Residue-by-residue notes on a minibinder against a Serinicoccus TY-Chap domain

The target is the TY-Chap N-terminal domain-containing protein from Serinicoccus.

Target sequence: MDDIAWTRTREELTAEIGALGDDESLLLAEPDPPGAIGRYVQVSRLGDDLLCECVSAAYADLSPEQTAALQRAGWSDPDRQPRGATSENHVFWGRVEDAAASAAMLVAALQALGTGIPDDGWTWQRVR

Starting binder sequence: NEFLQRQLRLIRLMRKILDNEFWLDLRLLNKQFEANGGKNKEKYEKKLEEIIEKYEKKRKFIEEIYKELEEELEKEEKQ

In silico complex, binder last:
């Protein structure tokens, strides 16, 4: 609910995305609750392309209303993907040159999920 | 050909996502098994087999698409 904190998060994500190397990913995740998977977003880079990912109800405890909010924000519907798409998560395709747009989509996902501002309990992990 | 090269990159990103989802499914299965006190090992093993089969099918599908794109790129480069 703190607009300054969300702006800071978006700026941090933009910088982290701009610093991704080829074939690297950035994971931003809540701690796992008991018996469940923590909610997360991720962005992976290959060349000039970014693939952004938000966990879906297939893996995390999401309500139908949260799933609908993700779709309204522009994230894909894993149940209505074109033939050939295999992810069961919500995705968004971006470009490295538009890192800020991808960061904004990651923030929009966290807001749609109602996670609150990422804090020291969250995992920020760069993965190769 | 820029279009085909980009399609190959998108498929490589999908490989990465599939690998992550496989481990995510396994992590969820393990957390549910632990939350149930480690009971009903038969159900756990059946779900594990289902997860393995699901991702083997998805991986095979992705590799078929990748192969088709590689072949198309080779034809255009020889033209």

Everything below, structures and effects on binding alike, was computed by a structure prediction model rather than measured, and real binding may turn out differently.

The first mutant put two replacements into the starting binder, which was the current lead: E21Y + F61I. Binder Glu21, on helix 1, hydrogen-bonded to target Tyr59 and Ser87 and to the backbone of target Glu88, with target Glu53 nearby as a like charge. Binder Phe61, on helix 2, packed against target Thr86. Summary: E21Y + F61I and predicted binding to the target. Direction: downward, so the lead stayed. Tyr21 hydrogen-bonded to target Glu53, Ser87 and Asn89, but Ile61 had no lasting contact. A shorter side chain at 61 may have given up the Thr86 contact, though the pair can't be separated.

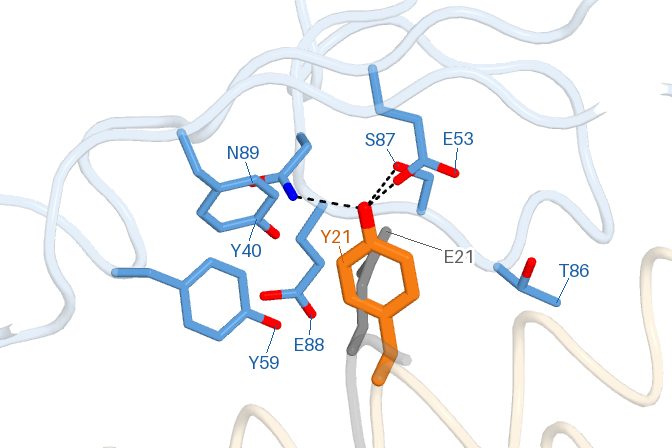
E21Y, with the old side chain in gray, the new one in orange and target residues including Glu53, Tyr59, Ser87 and Asn89 in blue. Each close-up shows one of several predicted models, with close polar atoms joined by dashes; some don't hold up in repeat predictions, and the text doesn't count them.

M14K + L28E came next, again on the starting binder. Both positions are on helix 1. Met14 packed against target Ser87, and Leu28 packed against target Ile37 and Tyr59. With these two replacements made, binding to the target would probably be badly compromised. The lead was kept. The model couldn't place either new side chain reliably, so there are no new contacts to read. The likely problem is charge: both replacements put a charged group where an uncharged, greasy one had been packing.

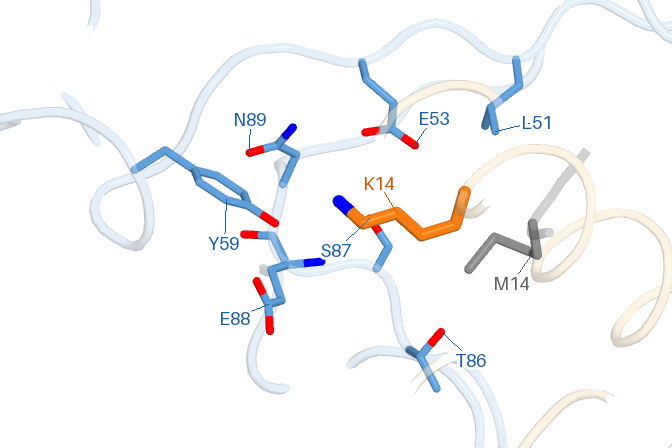
M14K, shown with target residues including Glu53, Tyr59, Ser87 and Glu88.

Then K16R + K58R, which swapped one basic residue for another on each helix. Binder Lys16 had a salt bridge to target Asp23 and a hydrogen bond to that residue's backbone. Binder Lys58 hydrogen-bonded to the backbone of target Thr86, packed on it, and paired with target Glu88. Built from the current lead, this mutant was predicted to be neither clearly stronger nor clearly weaker toward the target, and it wasn't adopted. Arg58 repeated the old contacts. Arg16 kept the backbone hydrogen bond, lost the salt bridge, and reached target Ser25 and Arg128. Keeping the positive charge at both sites probably explains the small effect.

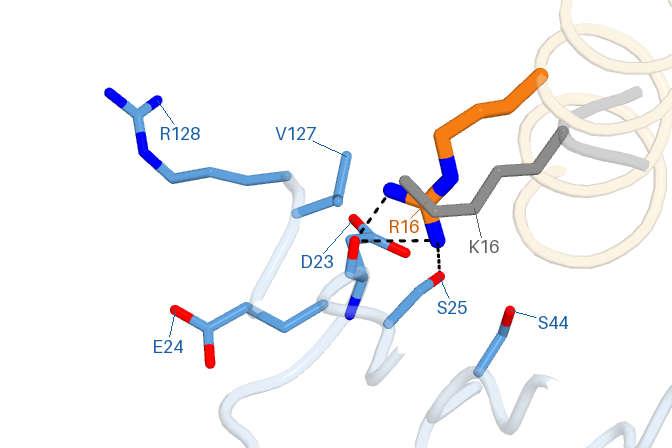
K16R, shown with target residues including Asp23, Ser25 and Arg128.

R9Q + K31H changed two more basic residues on helix 1. Binder Arg9 packed on target Leu46 and formed a salt bridge with target Asp49, with target Arg95 close by as a like charge. Binder Lys31 paired with target Asp32 and packed along target Gly35, Ala36 and Ile37. Were the binder to take on both replacements, the expected result would be no clear change in binding, so the lead stood. Gln9 still packed on Leu46 and hydrogen-bonded to target Asp22 and Asp23. His31 hydrogen-bonded to Asp32 and packed on it and Gly35. Polar contacts may have made up for the lost charge.

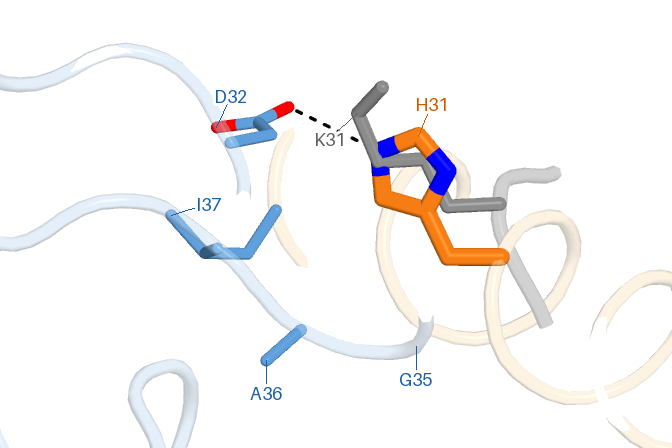
K31H, shown with target residues Asp32, Gly35, Ala36 and Ile37.

E21Q + L28V went back to two positions already covered. Glu21 still had its hydrogen bonds to target Tyr59, Ser87 and the Glu88 backbone, and Leu28 its packing on target Ile37 and Tyr59. Summary: E21Q + L28V and predicted binding to the target. Direction: sharply downward. The lead didn't change. Oddly, Gln21 kept all of those hydrogen bonds, and Val28 still packed on the same two target residues. The listed contacts don't account for a drop this large. Val is smaller than Leu and Gln has no charge, but how much either mattered can't be told from the pair.

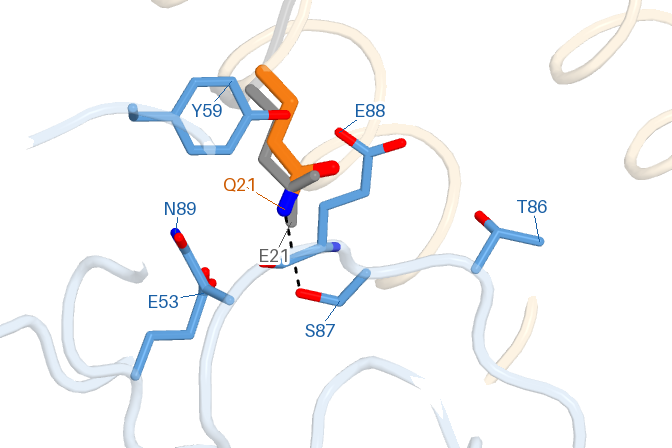
E21Q, shown with target residues including Glu53, Tyr59, Ser87 and Glu88.

Another helix 1 pair was E21N + L24I. Glu21 had the contacts described above, while binder Leu24 packed against target Ile37, Tyr40 and Tyr59. If these replacements were made, predicted binding would probably be severely compromised, and the mutant was dropped. The side chain of Asn21 no longer reached Ser87 or the Glu88 backbone. It hydrogen-bonded to target Asn89 instead, while its own backbone hydrogen-bonded to Tyr59. Ile24 kept the two tyrosines but lost Ile37. The shorter Asn side chain is a plausible part of the trouble, with the change at 24 possibly adding to it.

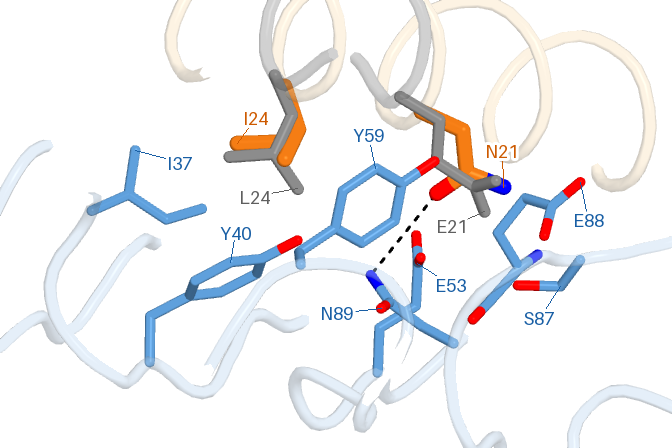
E21N and L24I, shown with target residues including Ile37, Tyr40, Tyr59, Ser87 and Asn89.

E21T + L28A made both side chains smaller. In the lead, Glu21 was hydrogen-bonding around target Tyr59, Ser87 and Glu88, and Leu28 was packing on target Ile37 and Tyr59. The mutant, built from the current lead, was modelled as a far weaker binder of the target, so it went no further. Neither new side chain had a position the model was sure of, which leaves no contacts to compare. Lost size is the simplest inference, since Thr is shorter than Glu and Ala has much less greasy surface than Leu.

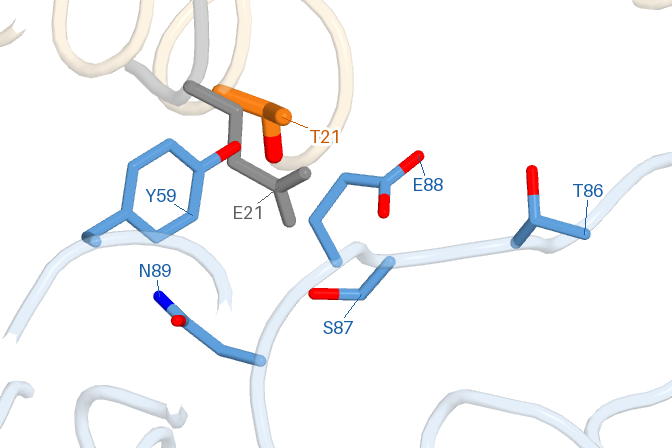
E21T, shown with target residues including Tyr59, Ser87, Glu88 and Asn89.

K16Q + F61L took one position from each helix. Lys16 was the residue paired with target Asp23 and hydrogen-bonded to its backbone, and Phe61 packed on target Thr86. Were the binder to take on these replacements, the computed result would be no clear change in binding, and the lead was left alone. That's notable, because Gln16 had no lasting contact with the target at all and Leu61 only grazed Thr86. Binder Ile65 did gain packing on target Arg83. The inference is that the Lys16 charge pair, probably exposed to water, contributed little overall.

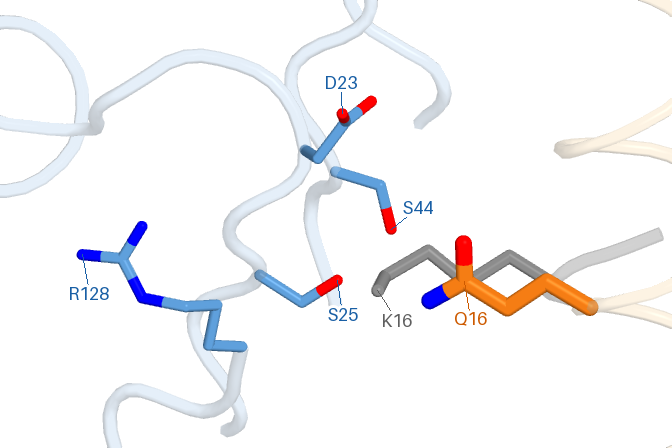
K16Q, shown with target residues Asp23, Ser25, Ser44 and Arg128.

L13V + M14L was a swap of greasy residues for greasy residues on helix 1. Binder Leu13 packed on target Ser44, Leu46, Leu51 and Trp93, and Met14 packed on target Ser87. Summary: L13V + M14L and predicted binding to the target. Direction: downward by a large margin, so the lead remained. Val13 held on to Leu46 and Trp93 but lost Ser44 and Leu51, and Leu14 made only a slight contact with target Ala85. The smaller Val probably covers less of the greasy surface, though the change at 14 came along with it.

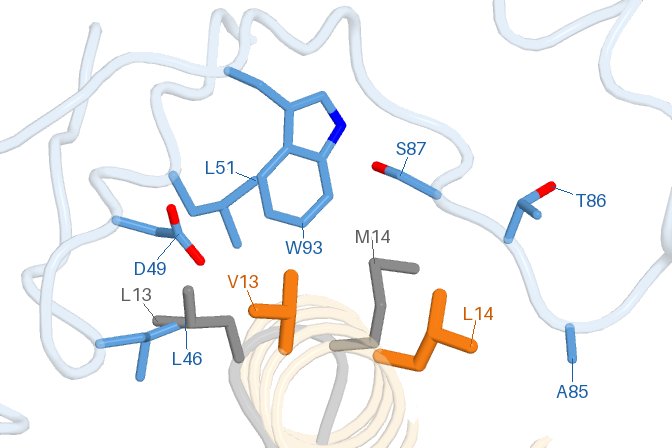
L13V and M14L, shown with target residues including Leu46, Leu51, Ala85, Ser87 and Trp93.

K31N + K67E paired a contact residue with a bystander. Lys31 had its salt bridge to target Asp32 and packing on Asp32, Gly35, Ala36 and Ile37. Binder Lys67, on helix 2, had no lasting contact with the target. With these replacements made, predicted binding would probably be improved, and both were carried forward in a new lead. Asn31 hydrogen-bonded to Asp32 and to the backbone of Ala36, and packed on Gly35. Glu67 still touched nothing. A short polar side chain seems to suit this stretch, but a contribution from position 67 can't be excluded.

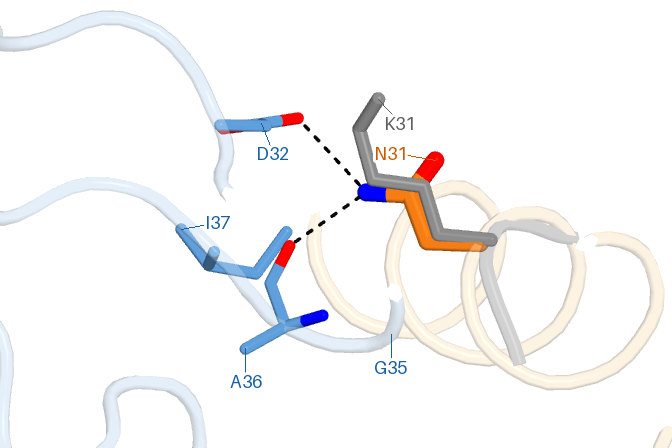
K31N, shown with target residues Asp32, Gly35, Ala36 and Ile37.

On that new lead came L24W + K58H. Leu24 packed on target Ile37, Tyr40 and Tyr59. Lys58 still hydrogen-bonded to the Thr86 backbone and paired with target Glu88. The mutant was predicted to be neither clearly stronger nor clearly weaker toward the target than the current lead, which was retained. Trp24 kept all three neighbors, also packed on target Leu27, and hydrogen-bonded to target Tyr40 and Gln42. His58 was left with a faint contact to Thr86, and binder Arg6 lost its contacts with target Asp49. The gains and losses may have roughly cancelled.

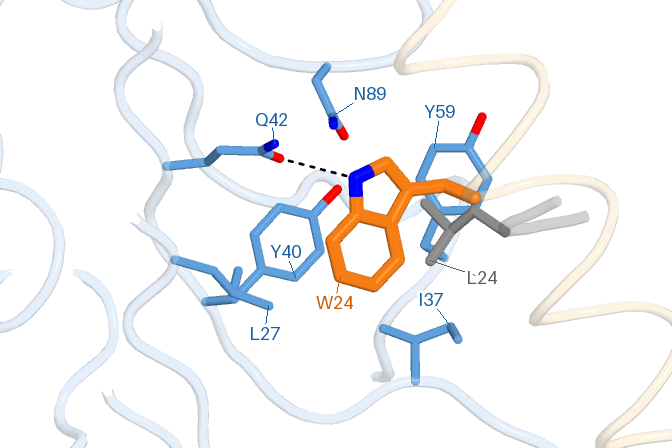
L24W, shown with target residues including Leu27, Ile37, Tyr40, Gln42 and Tyr59.

R6K + K58Y followed. Binder Arg6, near the start of helix 1, packed on target Asp49 and formed a salt bridge with it, with target Arg95 close by as a like charge. Lys58 had its contacts with Thr86 and Glu88. Were the binder to take on this pair, the expected result would be a loss of binding, so neither replacement was kept. Lys6 and Tyr58 both ended up without a lasting contact, and binder Leu10 let go of target Asp49 and Trp93. Tyr can't replace the positive charge that faced Glu88, which may be part of it.

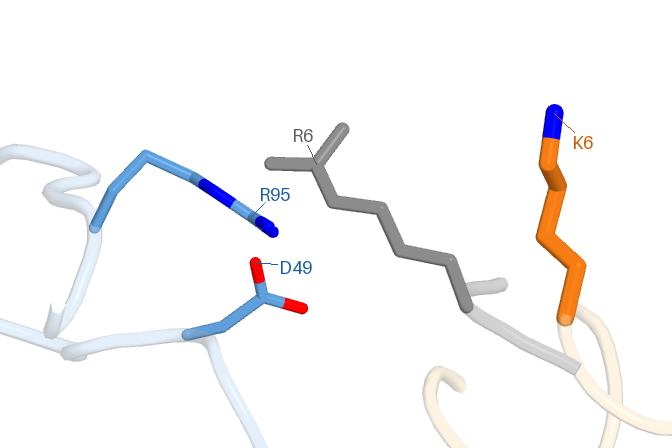
R6K, shown with target residues Asp49 and Arg95.

N20L + R27K were both on helix 1. Binder Asn20 made only a slight contact with target Gln42. Binder Arg27 formed a salt bridge with target Asp32 and packed on target Ile37. Summary: N20L + R27K and predicted binding to the target. Direction: downward. The lead held. Lys27 still paired with Asp32 and packed on both target residues, and Leu20 merely brushed Tyr40 and Gln42. Those contacts don't explain the result. Arg6 also lost its packing on Asp49, but why that happened isn't clear.

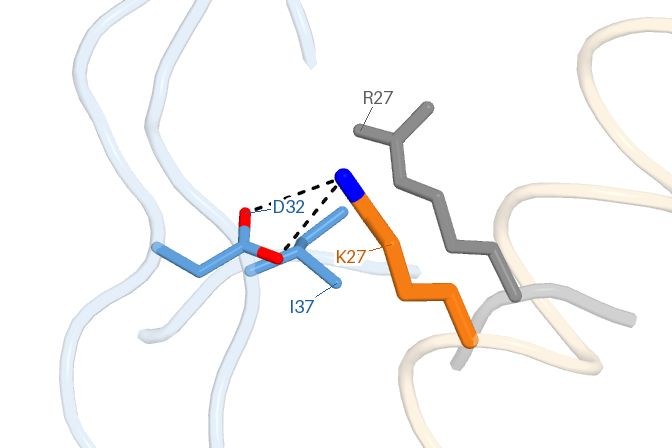
R27K, shown with target residues Asp32 and Ile37.

R6Y + R12L removed two positive charges from helix 1. Arg6 had its salt bridge and packing with target Asp49, and binder Arg12 packed on target Leu46. If these replacements were made, predicted binding would probably be compromised, and the mutant was set aside. Tyr6 still hydrogen-bonded to Asp49 and packed on it, while Leu12 had no lasting contact. Leu10 and Leu13 of the binder also lost their packing on Asp49. A neutral Tyr can't form a salt bridge with Asp49, which is a reasonable partial explanation.

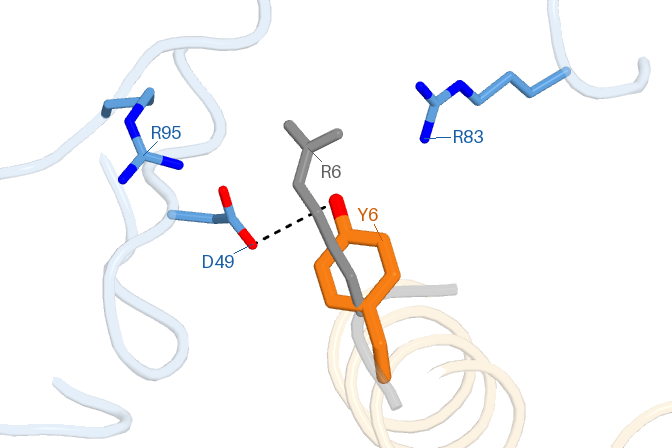
R6Y, shown with target residues Asp49, Arg83 and Arg95.

L10K + Q32Y also went onto helix 1. Leu10 packed on target Asp49 and Trp93, and binder Gln32 packed on target Gly35. Built from the current lead, the mutant was predicted to be the stronger binder of the target, and both replacements were carried forward. Lys10 kept its packing on Trp93 but not on Asp49, and Tyr32 had only a light contact with Gly35. The contacts themselves don't show a gain. The added positive charge near acidic Asp49 may have helped, but the two replacements weren't tested apart.

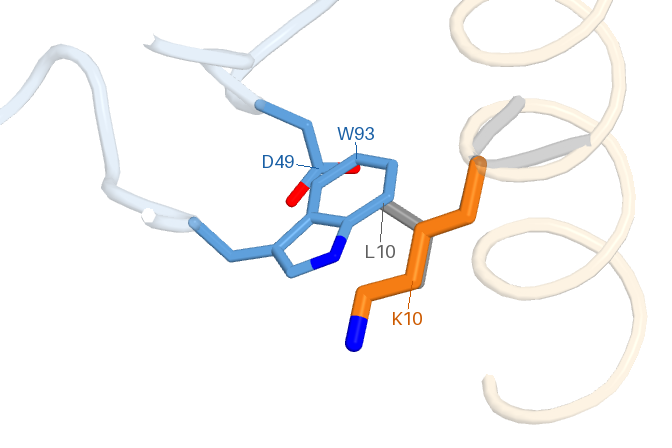
L10K, shown with target residues Asp49 and Trp93.

K10R + D19G started from this newer lead. Lys10 packed on target Trp93, and binder Asp19 had no lasting contact with the target. Were the binder to take on both, the modelled result would be no clear change in binding, so the lead stayed put. Arg10 packed on Trp93 just as Lys10 had, and Gly19 touched nothing. Arg6 lost its packing on Asp49. Lys and Arg are both long and positively charged, which fits the similar outcome.

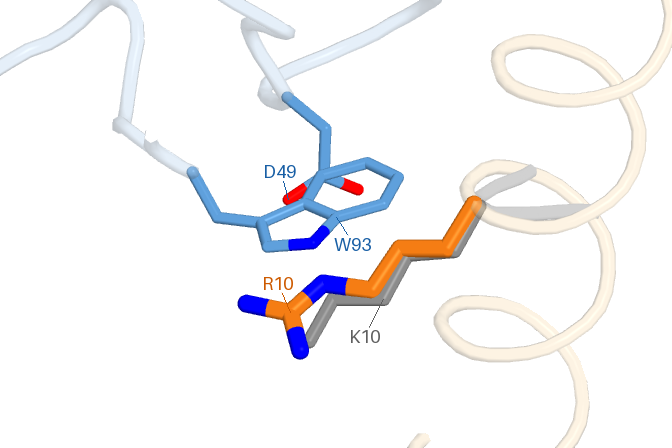
K10R, made together with D19G, shown with target residues Asp49 and Trp93.

K10R + E21D used the same Arg with a change at 21. Lys10 was packing on target Trp93. Glu21 in this lead hydrogen-bonded to target Ser87 and to the Glu88 backbone, packed on Ser87, and sat near the like charge of target Glu53. Summary: K10R + E21D and predicted binding to the target. Direction: downward, and neither was adopted. Arg10 still packed on Trp93. Asp21 kept both hydrogen bonds and added one to target Asn89, but lost its packing on Ser87. Asp has the same charge as Glu and a shorter side chain, so length is the likelier issue.

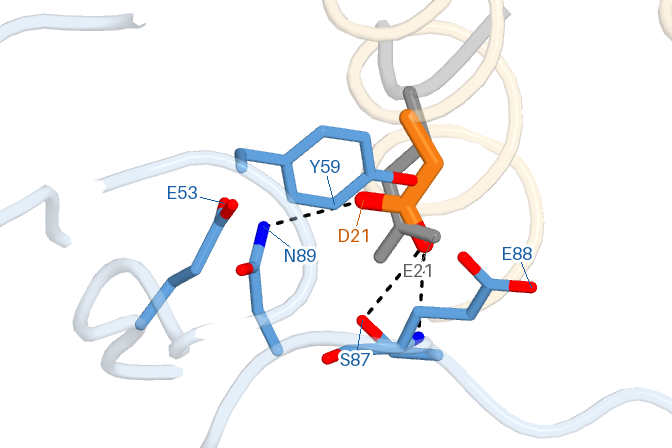
E21D, shown with target residues including Glu53, Ser87, Glu88 and Asn89.

K10R + N40G combined that Arg with a loop change. Lys10 packed on target Trp93, and binder Asn40, in the loop between the helices, had no lasting contact with the target. With both made, predicted binding would probably be left about where it was, and the lead was not replaced. Arg10 again packed on Trp93, and Gly40 stayed clear of the target. Arg6 lost its packing on Asp49, while Lys58 picked up packing on target Ala85. A like-for-like charge swap and a residue away from the interface would be expected to do little.

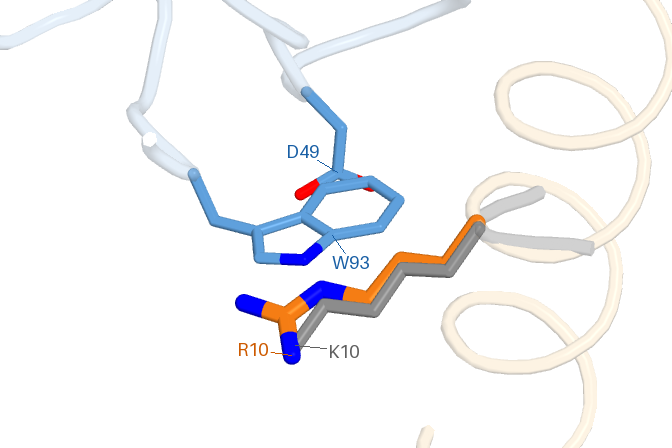
K10R, made together with N40G, shown with target residues Asp49 and Trp93.

The best design overall was therefore the starting binder plus K31N, K67E, L10K and Q32Y, and it was predicted to bind far more strongly than the start.

Final binder sequence: NEFLQRQLRKIRLMRKILDNEFWLDLRLLNNYFEANGGKNKEKYEKKLEEIIEKYEKKRKFIEEIYEELEEELEKEEKQ

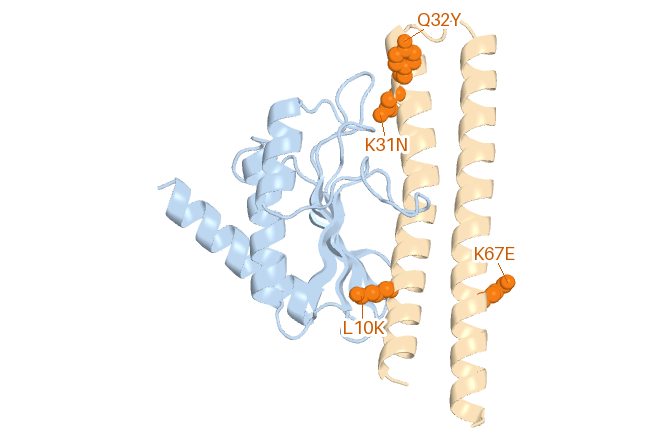
The whole final complex, with the target in pale blue, the binder in pale orange and the side chains that differ from the start as orange spheres.

As for what this target wants from a binder, the predictions favor a helix 1 with a greasy stripe and charged or polar residues around it. Leu13 sits against target Leu46, Leu51 and Trp93, while Leu24 and Leu28 cover Ile37 and Tyr59. Keep Leu at 28: Glu, Val and Ala all went with large predicted losses, though each had a partner change. Trimming 13 to Val looks risky too, with the same caveat. Position 24 tolerated Trp alongside K58H, so a larger side chain may fit there.

Position 21 favors Glu. Tyr, Gln, Asn, Thr and Asp all came out weaker. Asp is the cleanest case, because its partner K10R made no clear difference in two other mutants. Gln kept the hydrogen bonds and still did badly, so contacts alone are a poor guide here.

Near target Asp49 and Trp93, a long basic residue at 10 looks good, with Lys and Arg about equal. Arg is the safer choice at 6, as the Lys and Tyr mutants were both weaker, again with partners. At 31, facing Asp32, Gly35 and Ala36, Asn is favored, while His made no clear difference alongside R9Q.

Some contacts seem to matter less than they look. Position 16 accepted Arg, and even Gln, which lost its hold on Asp23. Position 58 accepted Arg and His, but Tyr there came with a loss shared with R6K. The main things to avoid are charge in the greasy stripe, shortened side chains at 13, 21 and 28, and trusting a contact list over the predicted outcome.